Shaping a minibinder for a Moorena calcium-binding protein

The target is a calcium-binding protein from an unclassified Moorena, or possibly one domain of it: MAVVLGVAGLDSIMGFIGGQDRISLEQDTFTALTGTSSGGLDSSEWAVVSDNSQVESSGALIVYNSNTGDLFYNQNGSAGGLGSGAQFATIDTSTSVDFSDFEIV

The starting design is an 88-residue minibinder: MYIYRIAAGTGTKEEALRVARRLARKYLPEEDAARFLALLARVDSGPPGSARAGLYSPEDDQEFVLAFDPETGLWRWLMVDRRRRPAS

Here is the predicted structure of the unmutated complex.
């Protein structure tokens, strides 16, 4: 009998190439996302932070820590905590990553 | 080139199981979905704080995890489906 306190292993996206590879976010679970008319992640929904302590106060819904590669769903925006969100991935990359690497499906 | 399809969230046990069943039926191959649904039925009948369900397919690089998080008191789910993009 085990209690899992995190999602290790599989949530690491190894060898991601920004500008080439894509992350598709399933809208029926990332329900706060609106996206753009072309199906992309809107720039207002995205933020880059340098420290995980900055994530829950961000107004963005998808927050990326460029120092660690950690990727968060900040479901409730600038409100305290993450609401129903959580860290859902770590991106291991030598490239930059920004909102144009995402789509909402 | 790879496309990573991701679904994630938190909620009650009932909500997490509902989402997990929907994602399994929608995104997993038919035989994998059947096995995962059977696993979810066992999670449904088990204690709230002691269950983990997971499916991993190394050939398709798919994982689906459902787990109770005692720090939040909520269940978490994560699906990652890594697919090689077709050449055309």
């Amino acid at each position: 009998m085990a209690v899992v306190l995190g999602v290790a292993g599989l949530d690491s996206i190894m060898g991601f190439i920004g500008g080439q590879d894509r992350i598709s976010l399933e809208q029926d679970t990332f329900t706060a996302l609106t996206g753009t008319s072309s199906g992309g992640l809107d720039s207002s929904e995205w933020a880059v932070v340098s420290d995980n302590s900055q994530v829950e106060s961000s107004g963005a819904l998808i927050v990326y820590n460029s120092n660690t590669g950690d990727l968060f769903y900040n479901q409730n925006g600038s409100a305290g905590g993450l609401g129903s969100g959580a860290q859902f991935a770590t991106i291991d990359t030598s490239t930059s990553v920004d909102f144009s690497d995402f789509e909402i499906v | 080139m790879y496309i990573y399809r991701i679904a994630a969230g938190t909620g009650t046990k009932e909500e997490a199981l509902r989402v997990a069943r929907r994602l399994a039926r929608k995104y997993l191959p038919e035989e994998d979905a059947a096995r995962f649904l059977a696993l979810l039925a066992r999670v449904d009948s088990g204690p709230p704080g002691s269950a983990r369900a997971g499916l991993y397919s190394p050939e398709d690089d798919q994982e689906f995890v459902l787990a109770f998080d005692p720090e939040t008191g909520l269940w978490r789910w994560l699906m990652v489906d890594r697919r090689r993009r077709p050449a055309s």

The site takes in the target's strands around Ile13, Ser24 and Phe88, nearby loops, and the first few residues of its chain. Every structure and binding effect here is computed, with nothing measured.

Would the opening changes, A51K and D69R, be a step backward? Yes, predicted binding worsens. They add positive charge to a binder loop and its third strand, but neither the start nor the variant settles into a reliable pose, so contacts offer no explanation.

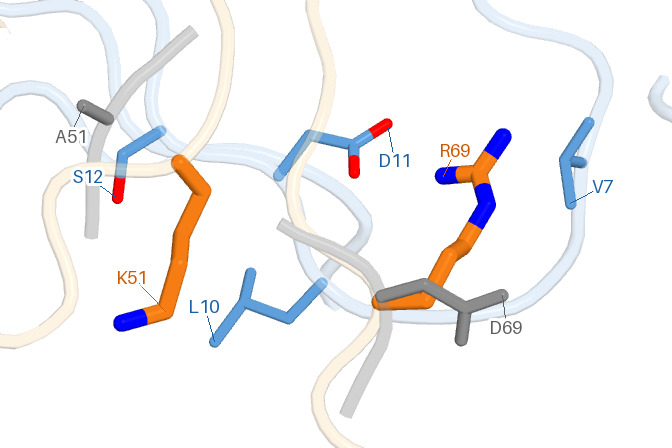
A51K and D69R near target Val7, Leu10, Asp11 and Ser12, with the old binder laid onto the new pose, old side chains gray, new ones orange and target residues blue. Here and below, any dashes link polar atoms that lie close in one sampled model; the text follows the consensus of the predictions, so the two can differ.

Does W77F help, hurt or do nothing? It helps greatly in the prediction, and is kept. A well-defined pose appears, although Phe77, in the binder's fourth strand, makes no lasting target contact. The smaller ring may act indirectly, by letting the binder pack differently.

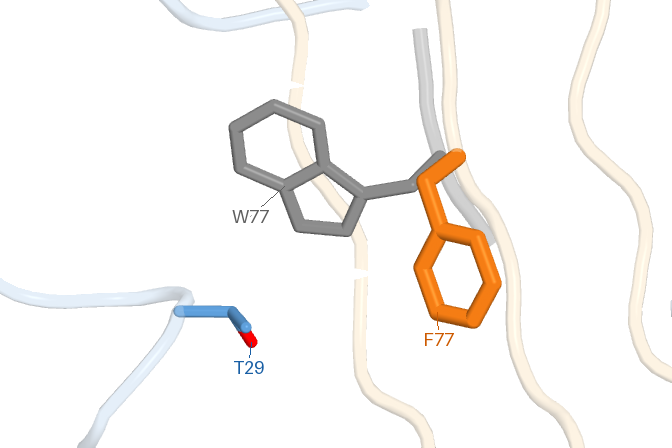
W77F beside target Thr29.

Is it true that Y2E makes little difference to the best design so far? No, modelled binding deteriorates sharply. Tyr2, in the binder's first strand, hydrogen bonds through its backbone to target Asp21 and Arg22. With glutamate the pose becomes uncertain, perhaps because it favors a strand less and brings negative charge near Asp21.

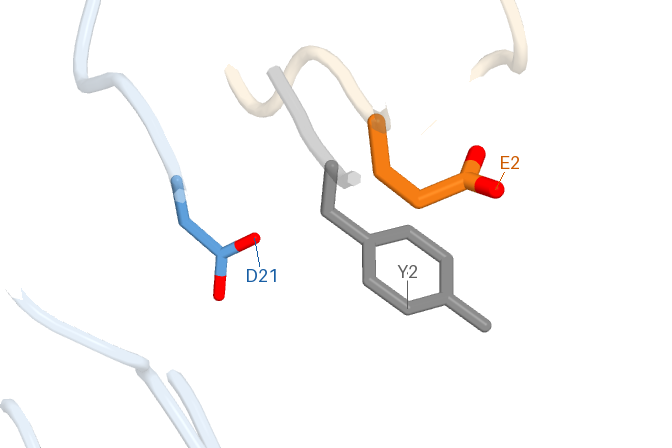
Y2E laid onto the earlier pose, with target Asp21.

Is R5H a setback? No, it is a predicted step forward, and it stays. In the first strand, histidine keeps arginine's packing against target Ser24 and Val105, and also touches and hydrogen bonds to Glu26. Farther along, binder Ala8 meets target Phe88 and binder Thr10 pairs backbones with target Ser84, suggesting a better-seated strand.

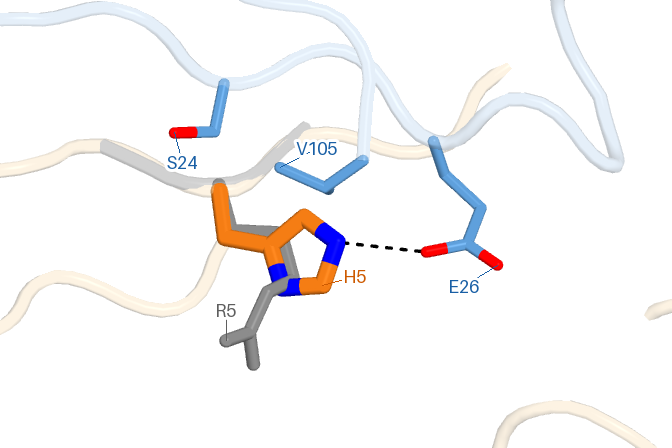
R5H with target Ser24, Glu26 and Val105.

How does T10S affect affinity? It is computed to be very damaging. Binder Thr10 hydrogen bonds to the backbone of target Ser84, and with serine there is no dependable pose. The hydroxyl survives the swap, so this version of the binder may rely on threonine's stronger preference for strands.

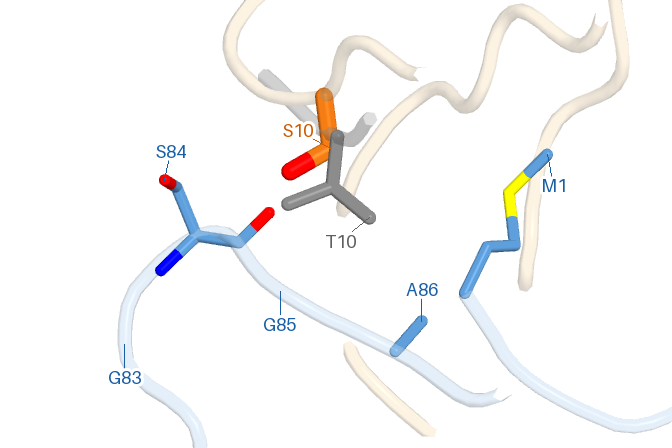
T10S laid onto the earlier pose, with target Gly83, Ser84, Gly85 and Ala86.

Does R22K leave things much as they were? No, predicted binding falls steeply. Lysine in the binder's first helix preserves the salt bridge to target Asp28, yet the first strand loses its packing on target Glu26 and Phe88 and its pairing with Ser84. Arginine's broader charged group may hold the partners in a way that charge alone cannot.

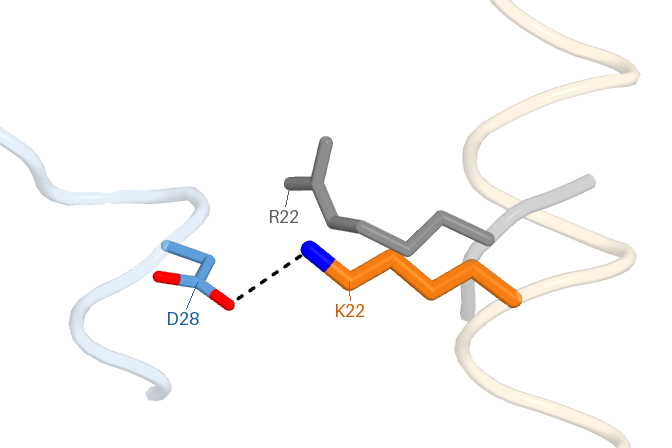
R22K with target Asp28.

Would H5F with A8S cost the binder anything? Yes, a great deal in the model, and the pose is no longer trustworthy. Phenylalanine cannot make histidine's hydrogen bond to target Glu26, while serine puts a polar group where alanine lay against target Phe88. Either could be responsible.

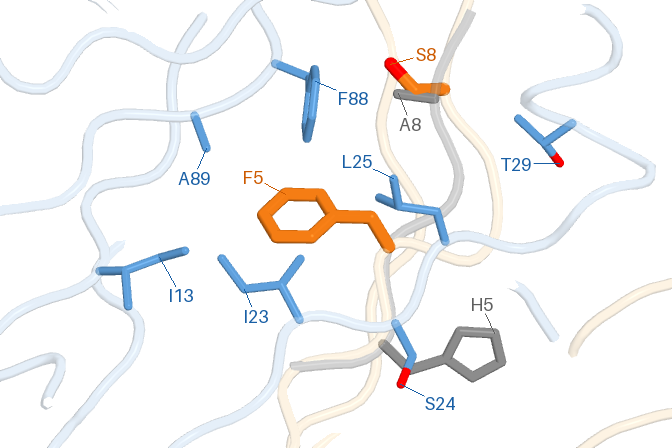
H5F and A8S with target residues including Ser24, Leu25, Thr29 and Phe88.

Is R76D helpful, neutral or harmful? It is predicted to be very harmful, leaving no clear pose. Arg76, in the binder's fourth strand, only grazes target Val4, which explains little. Reversing its charge may be unwelcome against a target rich in acidic residues.

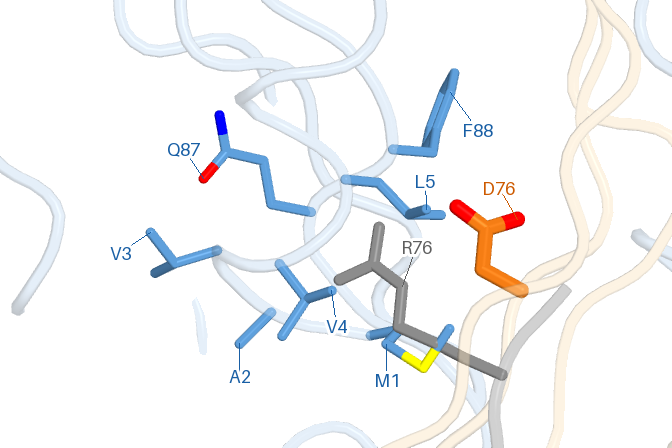
R76D laid onto the earlier pose, with target residues including Val4, Gln87 and Phe88.

Do M1S and V65Q pass almost unnoticed? No, computed binding improves, and both carry forward. Binder Ser1 rests on target Gln20 as methionine did. In the third strand, Val65 had no regular partner, whereas glutamine reaches target Ala8 and hydrogen bonds to the backbone of target Gly9. The pose shifts, bringing binder Arg35 and Leu39 to target Ala2 and Val4, while binder Glu63 leaves target Leu10. This round cannot divide the credit.

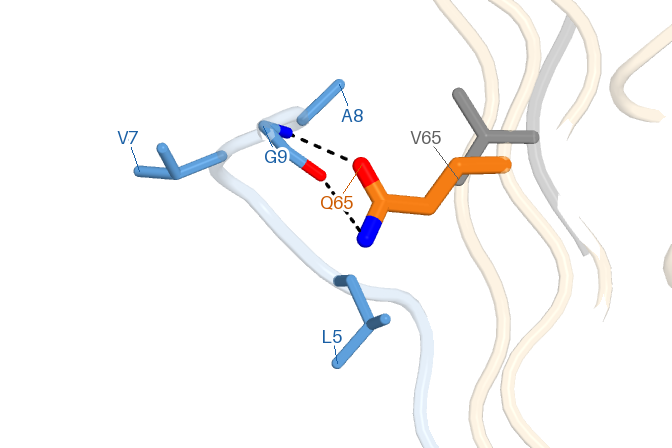
V65Q with target Leu5, Val7, Ala8 and Gly9.

Does E63R move the design backward? Yes, predicted binding weakens. Binder Glu63, in the third strand, touches target Leu5 and sits close to the like charge of Asp11. Arginine turns that repulsion into a salt bridge, but the binder's second helix loses contact with target Ala2 and Val4. Here those losses seem to outweigh the new charge pair.

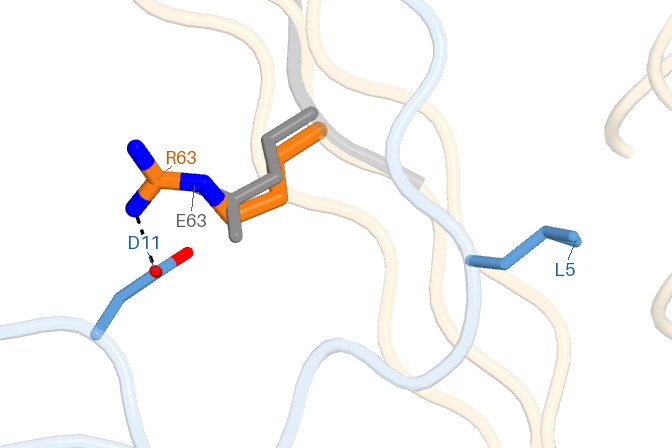
E63R with target Leu5 and Asp11.

What do H5Y and D32E do together? They lower modelled affinity severely. Tyrosine still touches target Ser24 but gives up Val105 and the hydrogen bond to Glu26. In the second helix, glutamate drops aspartate's contact with target Ala2. Binder Gly54 and Tyr56 also stop pairing with the backbone of target Leu5 and Val3, though neither change can be singled out.

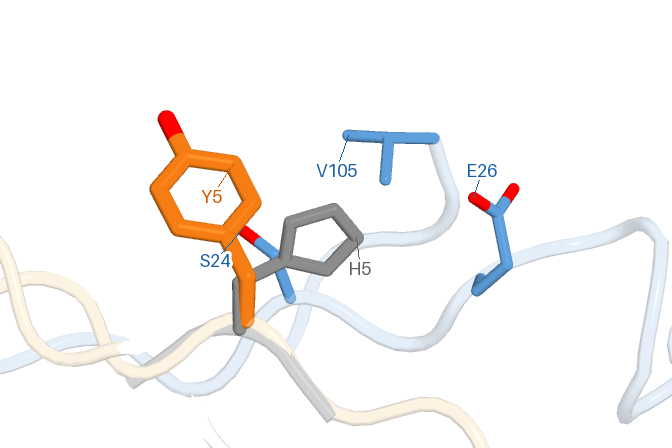
H5Y with target Ser24, Glu26 and Val105.

Do I3T, T10S, E63R and V80I add up to little change? No, predicted binding improves, and all four are kept. Binder Thr3 settles against target Arg22, which isoleucine only brushed. Ser10 hydrogen bonds to target Ser84 and now Gly85. Arg63 packs on target Leu10 and bonds to the backbone of Leu10 and Ser12 instead of bridging to Asp11. Ile80 touches target Asp11, as valine did, and binder Leu78 joins it. Binder Arg22 gains a salt bridge to target Glu26, while His5 lets go of Glu26 and Val105.

T10S and E63R each hurt alone in earlier designs, so their effects seem to depend on their surroundings. No single change can claim this gain.

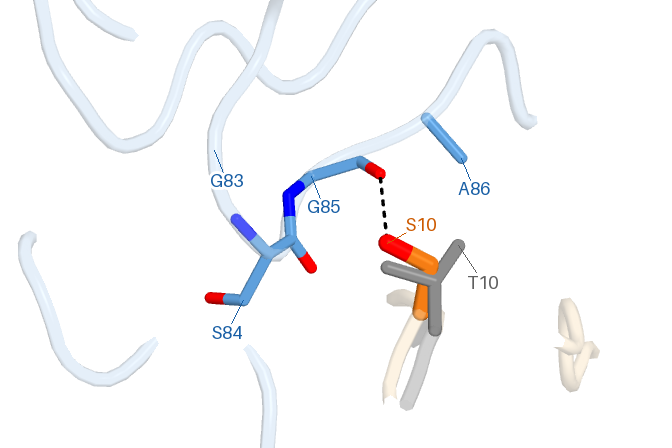
T10S with target Gly83, Ser84, Gly85 and Ala86.

Is G46A a step back? Yes, computed binding worsens. Neither residue has a steady target contact from this binder loop, yet Ser10 loses its backbone pairing with target Ser84 and its bond to Gly85. The loop may need glycine's flexibility, with the effect felt at a distance.

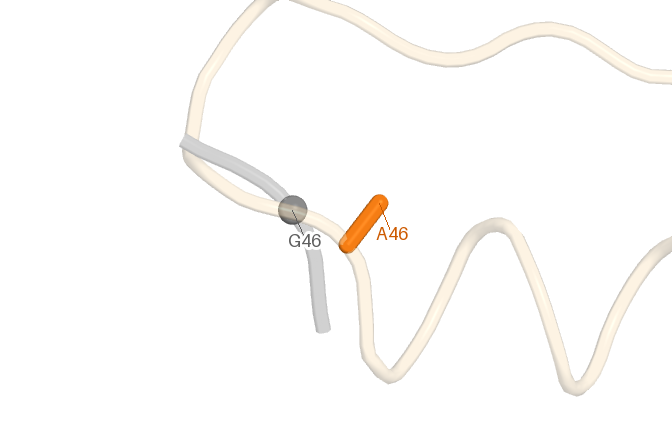
G46A, with no target residue close enough to draw.

Which way does Y4E push affinity? Far down, by prediction. Binder Tyr4 lies against target Ile13 and Phe16. Glutamate keeps the backbone pairing with target Arg22 and Ser24 and touches Ile13 and Ile23, but loses Phe16. A charge probably suits this greasy patch poorly. Binder Ser10 also loses bonds to the target's Ser84 loop.

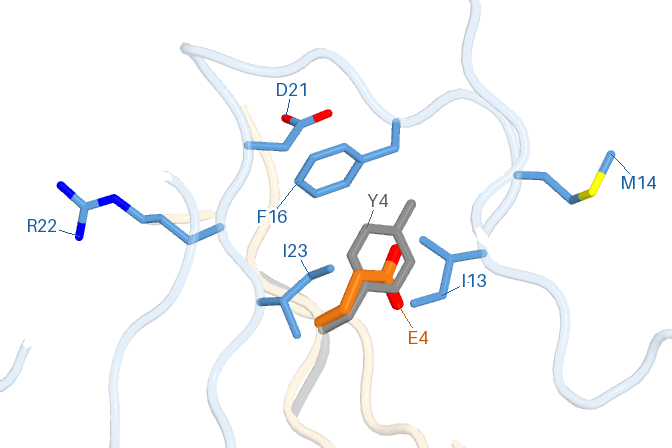
Y4E with target residues including Ile13, Phe16, Arg22 and Ile23.

Is I6V close to neutral? No, modelled binding declines. Valine keeps the first strand's pairing with target Ser24 and Glu26 and still touches Phe30 and Phe88, but no longer reaches Ile23. One carbon fewer appears to leave this hydrophobic pocket underfilled.

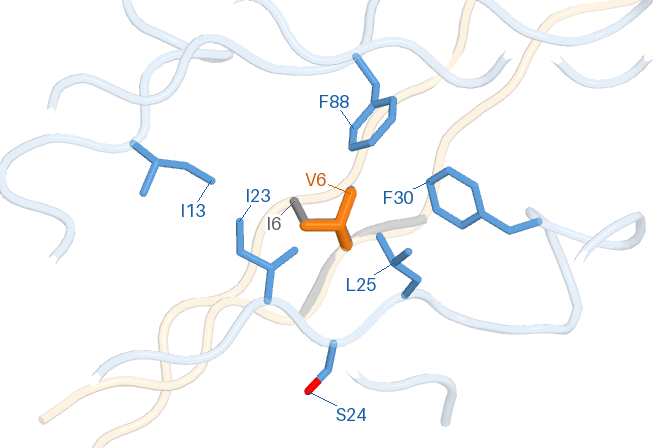
I6V with target residues including Ile23, Phe30 and Phe88.

Would Y27R set the binder back? Yes, predicted binding is much worse. Tyr27, in the first helix, both packs against and hydrogen bonds to target Glu26. Arginine forms a salt bridge there instead, while binder Arg22 loses its own and Ser10 loses bonds to the Ser84 loop. The two arginines may compete for the same glutamate.

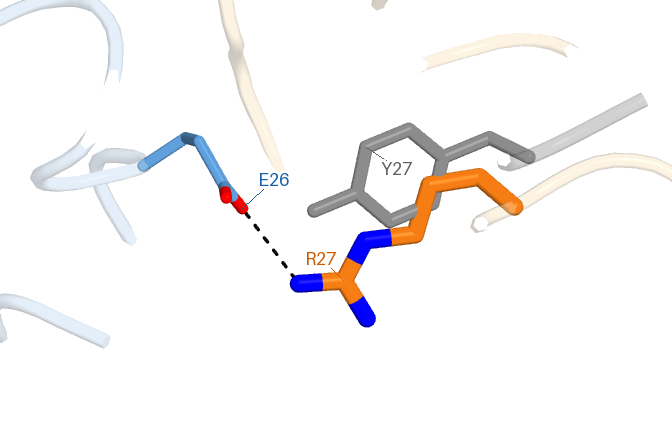
Y27R with target Glu26.

The best design overall comes from round twelve and carries M1S, I3T, R5H, T10S, E63R, V65Q, W77F and V80I. It has a confidently modelled interface and is predicted to bind far better than the start: SYTYHIAAGSGTKEEALRVARRLARKYLPEEDAARFLALLARVDSGPPGSARAGLYSPEDDQRFQLAFDPETGLWRFLMIDRRRRPAS

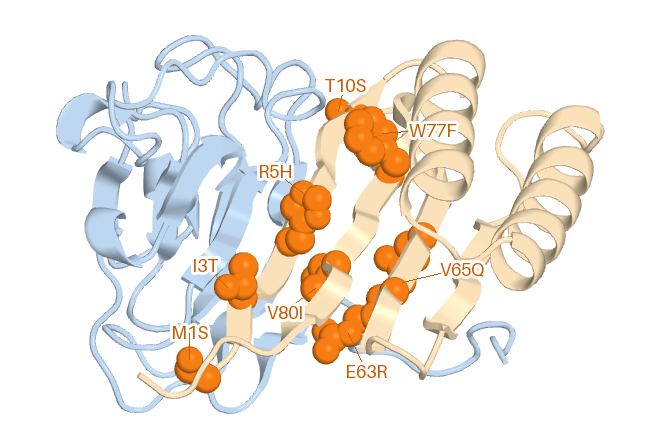
The final complex, with the target pale blue, the binder pale orange and side chains that differ from the start as orange spheres.

For this target, the predictions favor a binder built on backbone pairing. Binder Tyr2, Tyr4 and Ile6 run along target Arg22 to Glu26, Ser10 meets the target's Ser84 loop, and Gly54 and Tyr56 pair with target Leu5 and Val3. Side chains then fill the hydrophobic patches: an aromatic ring at binder position 4 for target Ile13 and Phe16, isoleucine at 6 for Ile23, Phe30 and Phe88, and alanine at 8 beside those phenylalanines.

Around this core, the models prefer binder Arg22 and Tyr27 facing the target's acidic Glu26 and Asp28, histidine at 5, phenylalanine at 77 and glycine at 46. They disfavor acidic residues at binder positions 2, 4 and 76, and judge Ser10 and Arg63 differently depending on context. Even a new salt bridge can come with weaker predicted binding when contacts elsewhere are lost.